Target, the bacterial growth inhibitor PemK: MGLSQYDVCLVQLDPTVGKEIKKTRPCLILSPDEMNEFSHTIIIAPMTTKDHLEIPTRIRTKFQKKIGWIALDQLGSIDKRRITKTLGAINRTCISKIKAVLKEMLID

Starting binder, a 115-residue nanobody numbered sequentially rather than by an antibody scheme: QVQLVESGGALVQPGGSLRLSCAASGFTLSGRLVRWYRQAPGKEREWVAGMSGYGDYTSYEDSVKGRFTISRDDARNTVYLQMNSLKPEDTAVYYCNVRIDEHYWGQGTQVTVSS

The predicted pose of the binder on its target:
Amino acid sequence: MGLSQYDVCLVQLDPTVGKEIKKTRPCLILSPDEMNEFSHTIIIAPMTTKDHLEIPTRIRTKFQKKIGWIALDQLGSIDKRRITKTLGAINRTCISKIKAVLKEMLID
Amino acid sequence: QVQLVESGGALVQPGGSLRLSCAASGFTLSGRLVRWYRQAPGKEREWVAGMSGYGDYTSYEDSVKGRFTISRDDARNTVYLQMNSLKPEDTAVYYCNVRIDEHYWGQGTQVTVSS
């Protein structure tokens, strides 16, 4: 599967104990292209429509004509096998803001 | 003016071989991940193969593993896809791809495997 940095993908959540419930959640790929291509794991941040709070590490974005938030505070590593589909790249106007937030969170 | 130009597509018989080329211009290919994609009629473009920026790693879609080989010649700014044991389901337009600020694609080259 060709995975690129700043693509939105659908990630399969764990099933509920006692019942198998198949759920997916949109996530933004944060890891660089070589990691995405060649490692077993990638780094993602989930996307949500339910964030009504202005959290500094959550970035408002429009994707496929829907408004949502990229929750950079919830970034994490996942096994690539949990990715069920890719949905295309995030709006590039968000990328500079994503980089700035990540730099402040993790570097500065 | 980043440009990718694919070539080498042809009509071949099942079991045959082709070598596709992707000539890059307007940027230096060395150090950049390159990918091949393909698009069959009526289908979405699908990933086929990838090669790391210095050639240390390669990856392949399951249906082409063992039959296709990606390679690069950075001195000629060119990427190749050697396709062996071709099957009718390999019939598609083949594209090379790089991502710099955004994805760049060539015009594609047609591969047809006759039944």

The site on PemK comprised the N-terminal loop, Met1 to Gln5, and the helical residues Asp33, Glu34, Glu37, Phe38 and Arg92, which placed three acidic side chains close to an aromatic ring. The nanobody engaged it through all three CDRs and framework Trp47. All structures and outcomes were computed rather than measured, with each edit judged from a modelled complex.

The first mutant carried Glu102→Gln in CDR3, where the glutamate formed a salt bridge with target Arg92. The edit seemed inconsequential for predicted binding, and the starting design was retained. Gln102 hydrogen-bonded to the same arginine, suggesting that a neutral polar partner was sufficient.

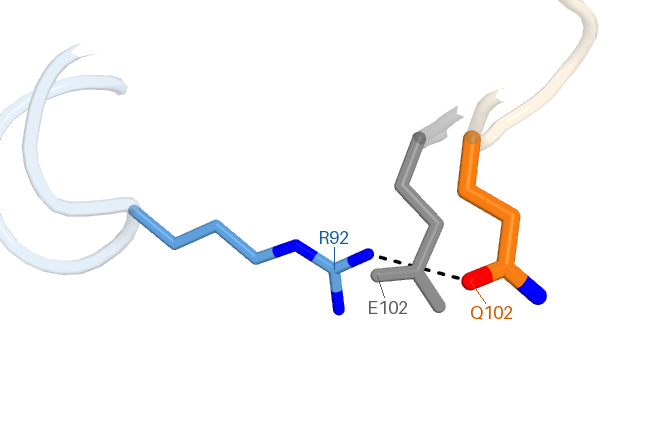
Glu102→Gln beside target Arg92, with the old side chain in gray, the new one in orange and target residues in blue. Here and below, any dashes link polar atoms that lie close in one sampled model; only those that persist from model to model count as bonds in the text.

Tyr57→Arg replaced a CDR2 ring that rested against target Phe38. With this edit present, the binder's hold was predicted to tighten, and the mutant became the best design so far. Arg57 still lay against Phe38. Arginine can pack on an aromatic ring while bringing positive charge to an acidic surface, which may explain the gain, although no new salt bridge appeared.

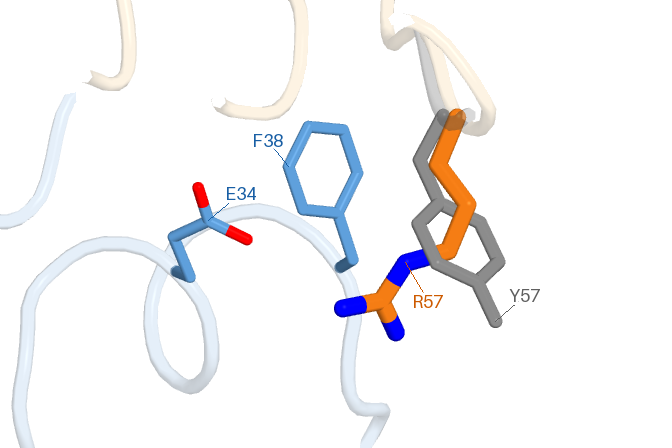
Tyr57→Arg with target Glu34 and Phe38.

Leu33→Tyr, Gly53→Ala and Ser59→Thr were tested together. In CDR1, Leu33 packed against target Asp33, Glu37 and Phe38. In CDR2, the Gly53 backbone hydrogen-bonded to target Glu34, while Ser59 hydrogen-bonded to Glu37 and touched Phe38. The combination shifted predicted binding sharply for the worse and was discarded. The binder could not be placed reliably on the target. All three replacements added bulk, so crowding was plausible, but no single edit could be blamed.

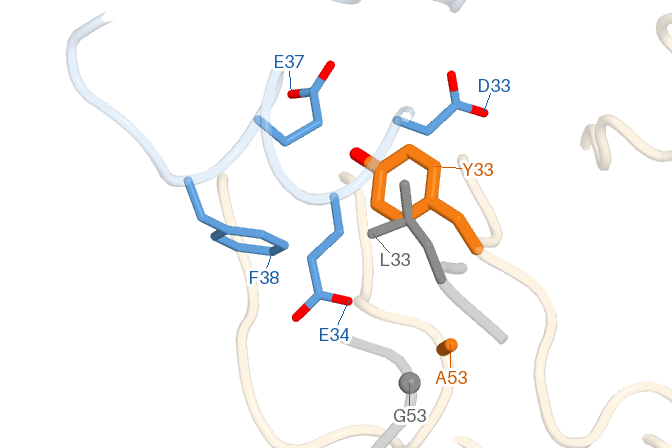
Leu33→Tyr and Gly53→Ala with target Asp33, Glu34, Glu37 and Phe38.

Thr58→Arg altered a CDR2 residue that only grazed target Phe38. For this binder, the edit was predicted to help binding, and it was carried forward. Arg58 itself made no closer contact, but binder Ser52 gained a hydrogen bond to target Glu34, and binder Tyr54 now packed against that glutamate. Any benefit was therefore probably indirect, perhaps a small adjustment of the loop.

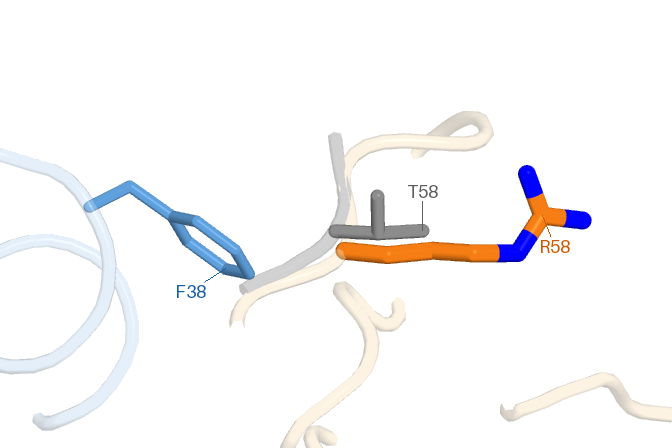
Thr58→Arg with target Phe38.

Ser59→Asp replaced the serine that hydrogen-bonded to target Glu37 and packed against both it and Phe38. The mutant's predicted affinity sank below that of the best design so far, and serine was kept. Asp59 retained only the Phe38 contact. A hydroxyl can donate a hydrogen bond to glutamate, whereas a second carboxylate would be expected to repel it.

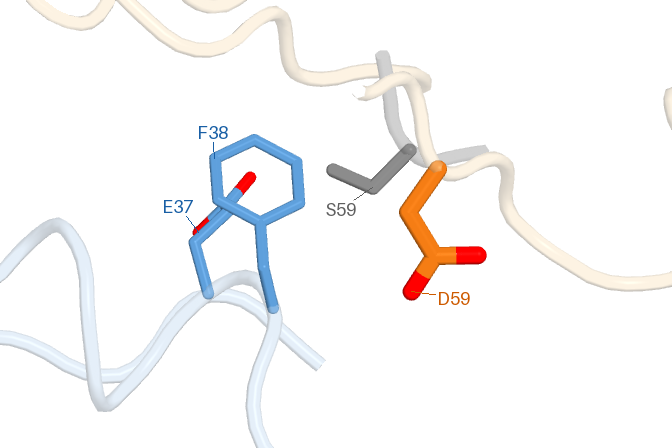
Ser59→Asp with target Glu37 and Phe38.

Arg99→His changed a CDR3 residue that formed a salt bridge with target Asp33 and both packed against and hydrogen-bonded to target Gln5. Carrying this edit, the modelled complex appeared about as stable as the best design so far, which stayed unchanged. His99 touched both target residues and hydrogen-bonded to Asp33. That bond apparently compensated for the salt bridge, suggesting that a full positive charge was not essential.

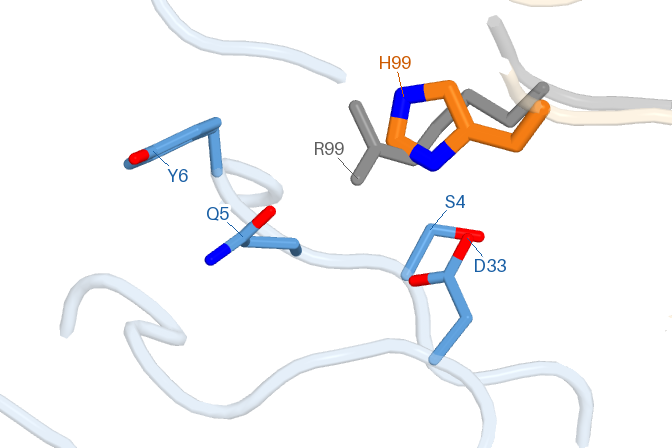
Arg99→His with target Ser4, Gln5, Tyr6 and Asp33.

Met51→Val, Gly55→Asp and Asp56→Ser were combined in CDR2. Met51 had only brushed target Phe38, and the other two residues had no persistent contact with PemK. The set seemed favorable to predicted binding, and all three edits were carried forward. Val51 remained marginal to the interface, and Asp55 and Ser56 stayed clear of it, so the contacts did not explain the gain. A change in the loop's preferred shape was possible, but no edit could be credited individually.

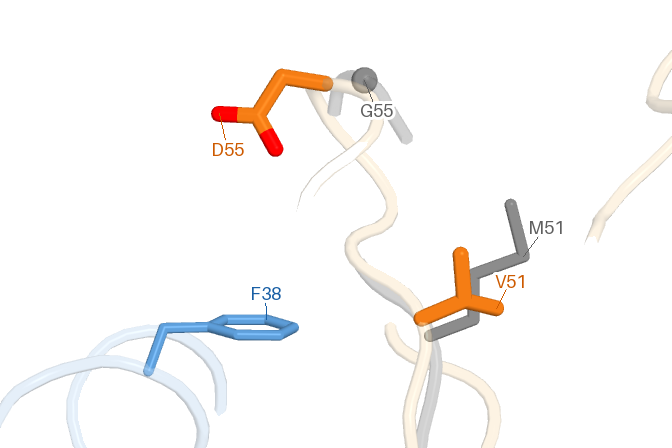
Met51→Val and Gly55→Asp with target Phe38.

Ser52→Asn replaced a CDR2 serine that hydrogen-bonded to target Glu34 and lay against Phe38. With asparagine present, the binder's hold was predicted to loosen greatly, and the edit was dropped. The model gave no dependable binding arrangement. Asparagine can also donate hydrogen bonds, so its greater size or different geometry was the likelier difficulty.

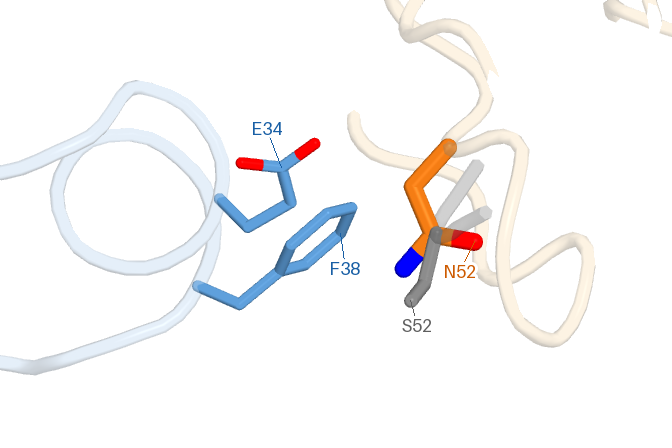
Ser52→Asn with target Glu34 and Phe38.

The next mutant combined Leu33→Ile, Val51→Leu and Tyr54→Val. Leu33 sat against target Asp33, Glu37 and Phe38, Val51 grazed Phe38, and Tyr54 packed on Glu34. The edits shifted predicted binding unfavorably and were not kept. The replacements preserved these contacts, and Ile33 also reached Glu34. However, binder Arg35 lost its contacts with target Gly2, Leu3 and Ser4 while gaining a salt bridge to Asp33. Binder Ser59 added a bond to the target's Glu37 backbone, and binder Arg99 touched target Ser4. These gains apparently did not offset the weaker attachment of Arg35 to the N-terminal loop.

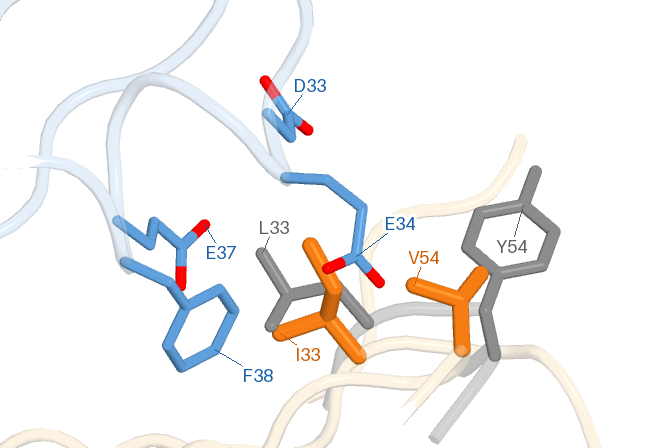
Leu33→Ile and Tyr54→Val with target Asp33, Glu34, Glu37 and Phe38.

Ser52→Ala removed the hydroxyl from the serine that contacted target Glu34 and Phe38. For this binder, the edit was predicted to hinder binding, and serine was again retained. Ala52 still packed against Phe38 but made no hydrogen bond to Glu34. Together with the asparagine result, this suggested that the position needed a side chain both small and able to donate a hydrogen bond.

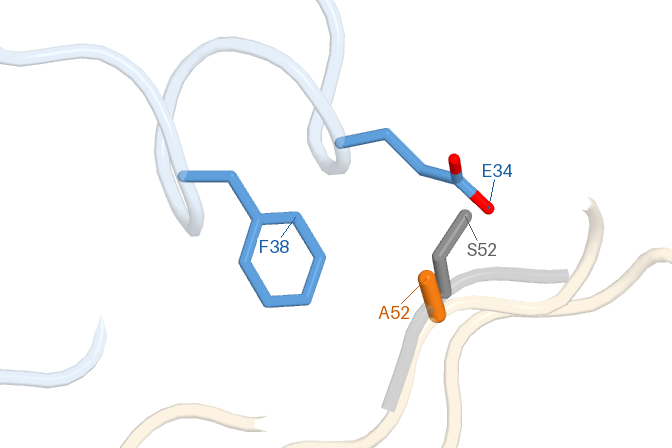
Ser52→Ala with target Glu34 and Phe38.

Arg35→Tyr, Arg58→Ser and Ser59→Ile were introduced together. In CDR1, Arg35 touched target Gly2, hydrogen-bonded to the Leu3 backbone and to Ser4, and formed a salt bridge with Glu37. Arg58 skimmed target Phe38, and Ser59 hydrogen-bonded to Glu37. Predicted affinity fell far below that of the best design so far, and the mutant was set aside. Tyr35 bonded to Glu37 but lost the N-terminal loop, Ile59 packed without hydrogen bonding, and Ser58 remained peripheral. Binder Trp47 also lost target Gly2 and Glu37, although binder Leu33 gained contact with Glu34. Disruption of the polar network around Glu37 was a likely cause, though the edits were not separated.

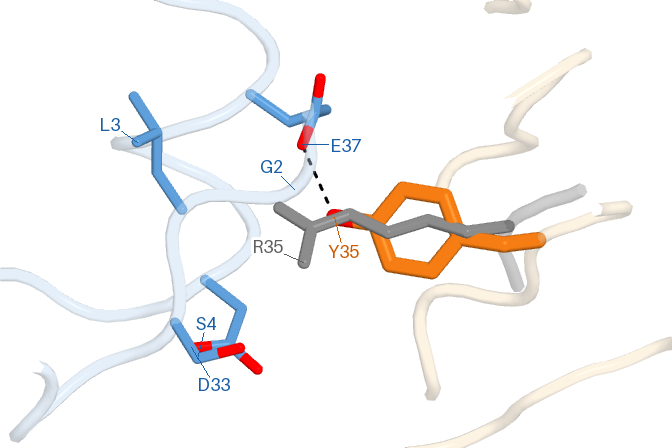
Arg35→Tyr with target Gly2, Leu3, Ser4, Asp33 and Glu37.

Gly50→Val added a side chain where CDR2 made only slight contact with target Glu37 and Phe38. Carrying it, the modelled complex appeared less stable than the best design so far, so glycine stayed. Val50 packed against both residues, and new contacts included salt bridges from binder Arg35 and Arg57 to target Asp33 and Glu34, respectively. However, binder Leu33 lost target Phe38, Arg35 lost target Gly2, and Trp47 lost its hydrogen bond to target Glu37. The added bulk probably displaced neighbors from better positions.

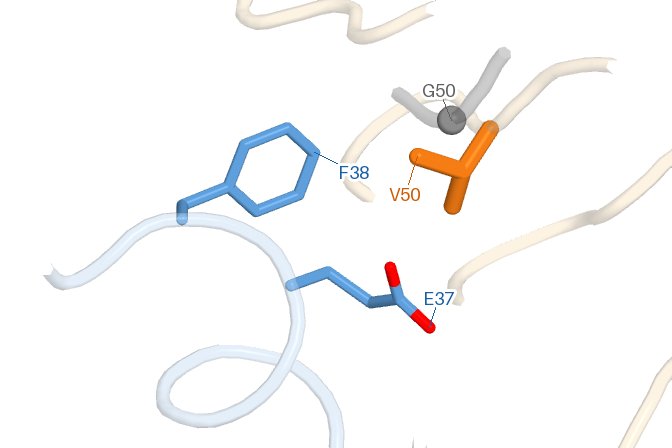
Gly50→Val with target Glu37 and Phe38.

Tyr54→Phe was paired with two CDR3 edits, Arg99→Ser and Asp101→Asn. Tyr54 packed on target Glu34, Arg99 bonded to target Gln5 and Asp33, and Asp101 grazed target Arg92. The combination seemed strongly unfavorable to predicted binding and was not adopted. Phe54 kept its packing and Asn101 hydrogen-bonded to the target's Lys99, but the short Ser99 scarcely reached Asp33. The lost Arg99 bonds were the most evident explanation, although that edit was not isolated.

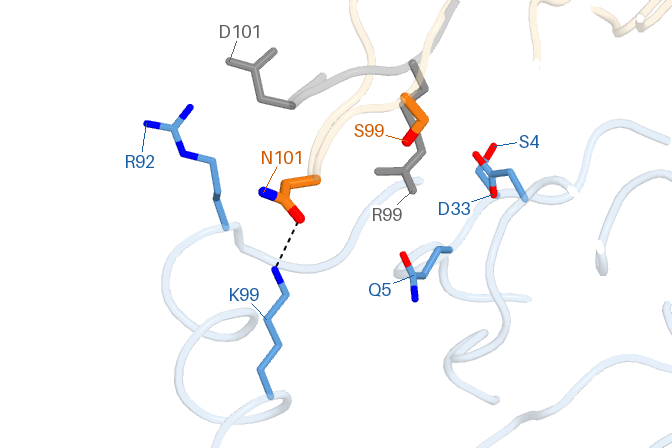
Arg99→Ser and Asp101→Asn with target Ser4, Gln5, Asp33, Arg92 and Lys99.

Leu33→Ala, Tyr54→Asn and Arg57→Lys altered three packing residues. Leu33 lay against target Asp33, Glu37 and Phe38, Tyr54 against Glu34, and Arg57 against Phe38. With these edits present, the binder's hold was expected to loosen greatly, and none was kept. No reliable pose emerged. Each replacement was smaller than the original, so a combined loss of packing along the helix was plausible.

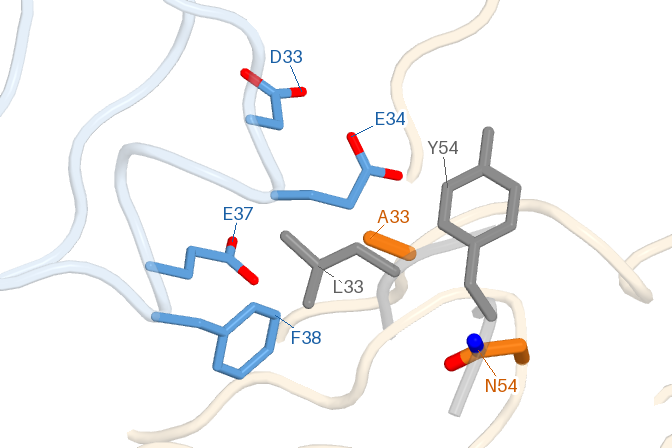
Leu33→Ala and Tyr54→Asn with target Asp33, Glu34, Glu37 and Phe38.

Arg57→Tyr, Arg58→Lys and Arg99→Lys replaced three arginines. The first packed on target Phe38, the second brushed it, and the third bonded to target Gln5 and Asp33. The set shifted predicted binding steeply downward and was discarded. The binder's placement was too uncertain to read contacts. Restoring Tyr57 undid an earlier gain, but this mutant alone could not apportion the loss.

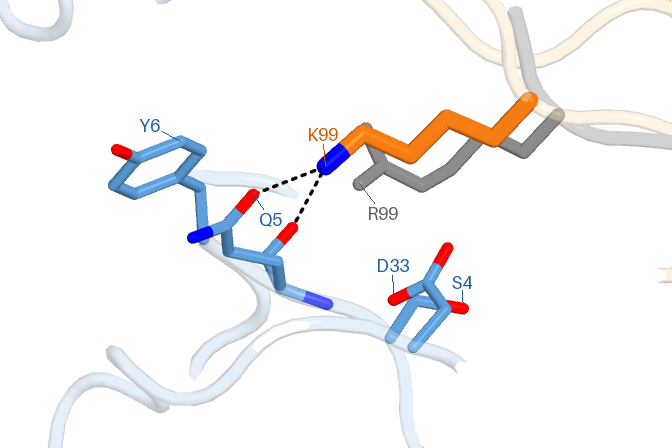
Arg99→Lys with target Ser4, Gln5, Tyr6 and Asp33.

Arg99→Lys was then tested alone, at the position that bridged target Gln5 and Asp33. The edit was predicted to hinder binding severely, and arginine was retained. Lys99 only grazed target Gln5, Tyr6 and Asp33, and binder Arg35 lost its contact with target Gly2. Since histidine had been tolerated and lysine was not, a flat, hydrogen-bonding group probably mattered more than positive charge. This edit could have accounted for much of the preceding mutant's loss.

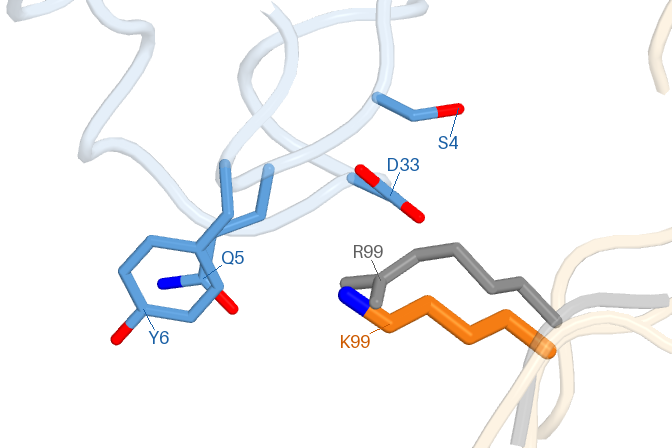
Arg99→Lys with target Ser4, Gln5, Tyr6 and Asp33.

Glu102→Asp shortened a side chain that by now made only slight contact with target Arg92. Predicted affinity stayed about level with the best design so far, and the edit was not adopted. Asp102 formed a salt bridge with Arg92, and binder Arg57 formed another with target Glu34. As with glutamine here, the result suggested that pairing charges with Arg92 contributed little.

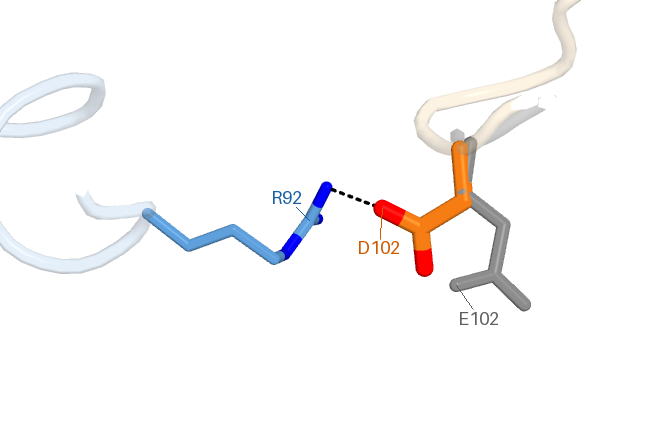
Glu102→Asp with target Arg92.

Leu33→Ser placed a small polar residue where leucine packed against target Asp33, Glu37 and Phe38. Carrying it, the modelled complex appeared far less stable than the best design so far, and leucine was kept. The model found no convincing placement for the binder. Serine probably could not replace leucine's nonpolar surface against the helix, consistent with the losses in all three combinations that had altered this position.

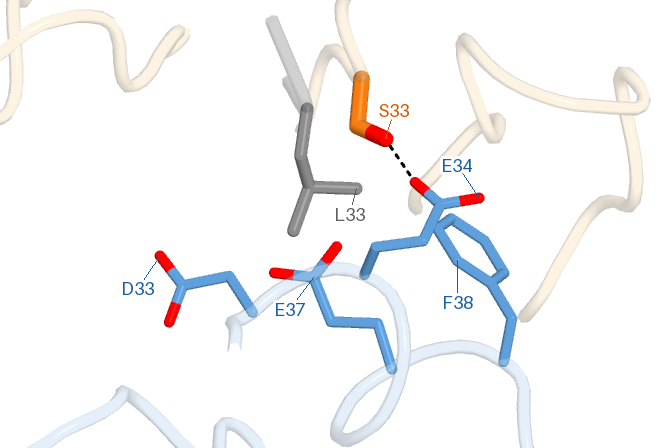
Leu33→Ser with target Asp33, Glu34, Glu37 and Phe38.

Arg58→Thr restored the original residue where arginine lightly touched target Phe38. The reversal seemed inconsequential for predicted binding, and Arg58 remained in place. Thr58 made the same marginal contact. The earlier advantage of arginine may thus have depended on the surrounding CDR2 sequence, which had since changed.

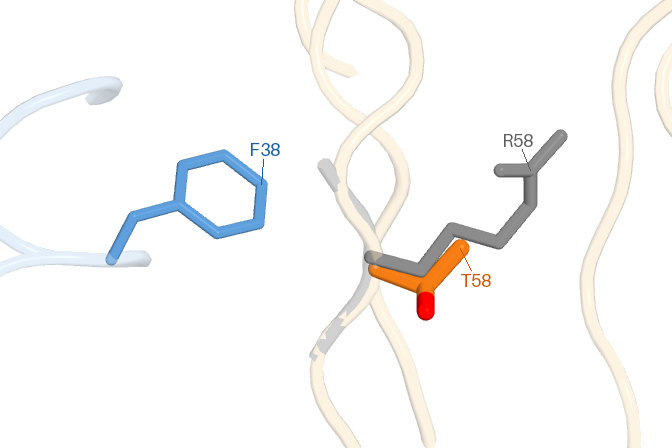
Arg58→Thr with target Phe38.

The best design overall carried Met51→Val, Gly55→Asp, Asp56→Ser, Tyr57→Arg and Thr58→Arg, all in CDR2. It was predicted to bind far better than the starting nanobody, and its interface was modelled with confidence.

Final binder: QVQLVESGGALVQPGGSLRLSCAASGFTLSGRLVRWYRQAPGKEREWVAGVSGYDSRRSYEDSVKGRFTISRDDARNTVYLQMNSLKPEDTAVYYCNVRIDEHYWGQGTQVTVSS

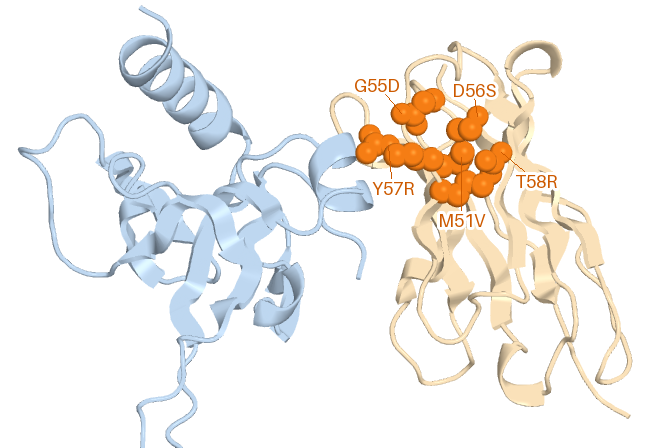
The final complex, with PemK in pale blue, the nanobody in pale orange and side chains differing from the start as orange spheres.

Overall, the predictions favored a binder that packed around target Phe38 while donating hydrogen bonds to the neighboring acids. Binder Leu33 supplied nonpolar packing, and arginine was preferred to tyrosine at binder position 57. Small hydroxyl side chains at binder positions 52 and 59 suited target Glu34 and Glu37, respectively, with the Gly53 backbone and Tyr54 also meeting Glu34. Binder Arg35 and Trp47 linked Glu37 to the target's N-terminal loop, although neither was varied alone. Binder position 99 accepted arginine or histidine against target Gln5 and Asp33, while positions 58 and 102 were more permissive.

The predictions disfavored added bulk at binder position 50, asparagine or alanine at 52, an acid at 59, serine at 33 and lysine at 99. Extra salt bridges did not by themselves improve predicted binding, and they did not rescue mutants that lost contacts with the target's N-terminal loop.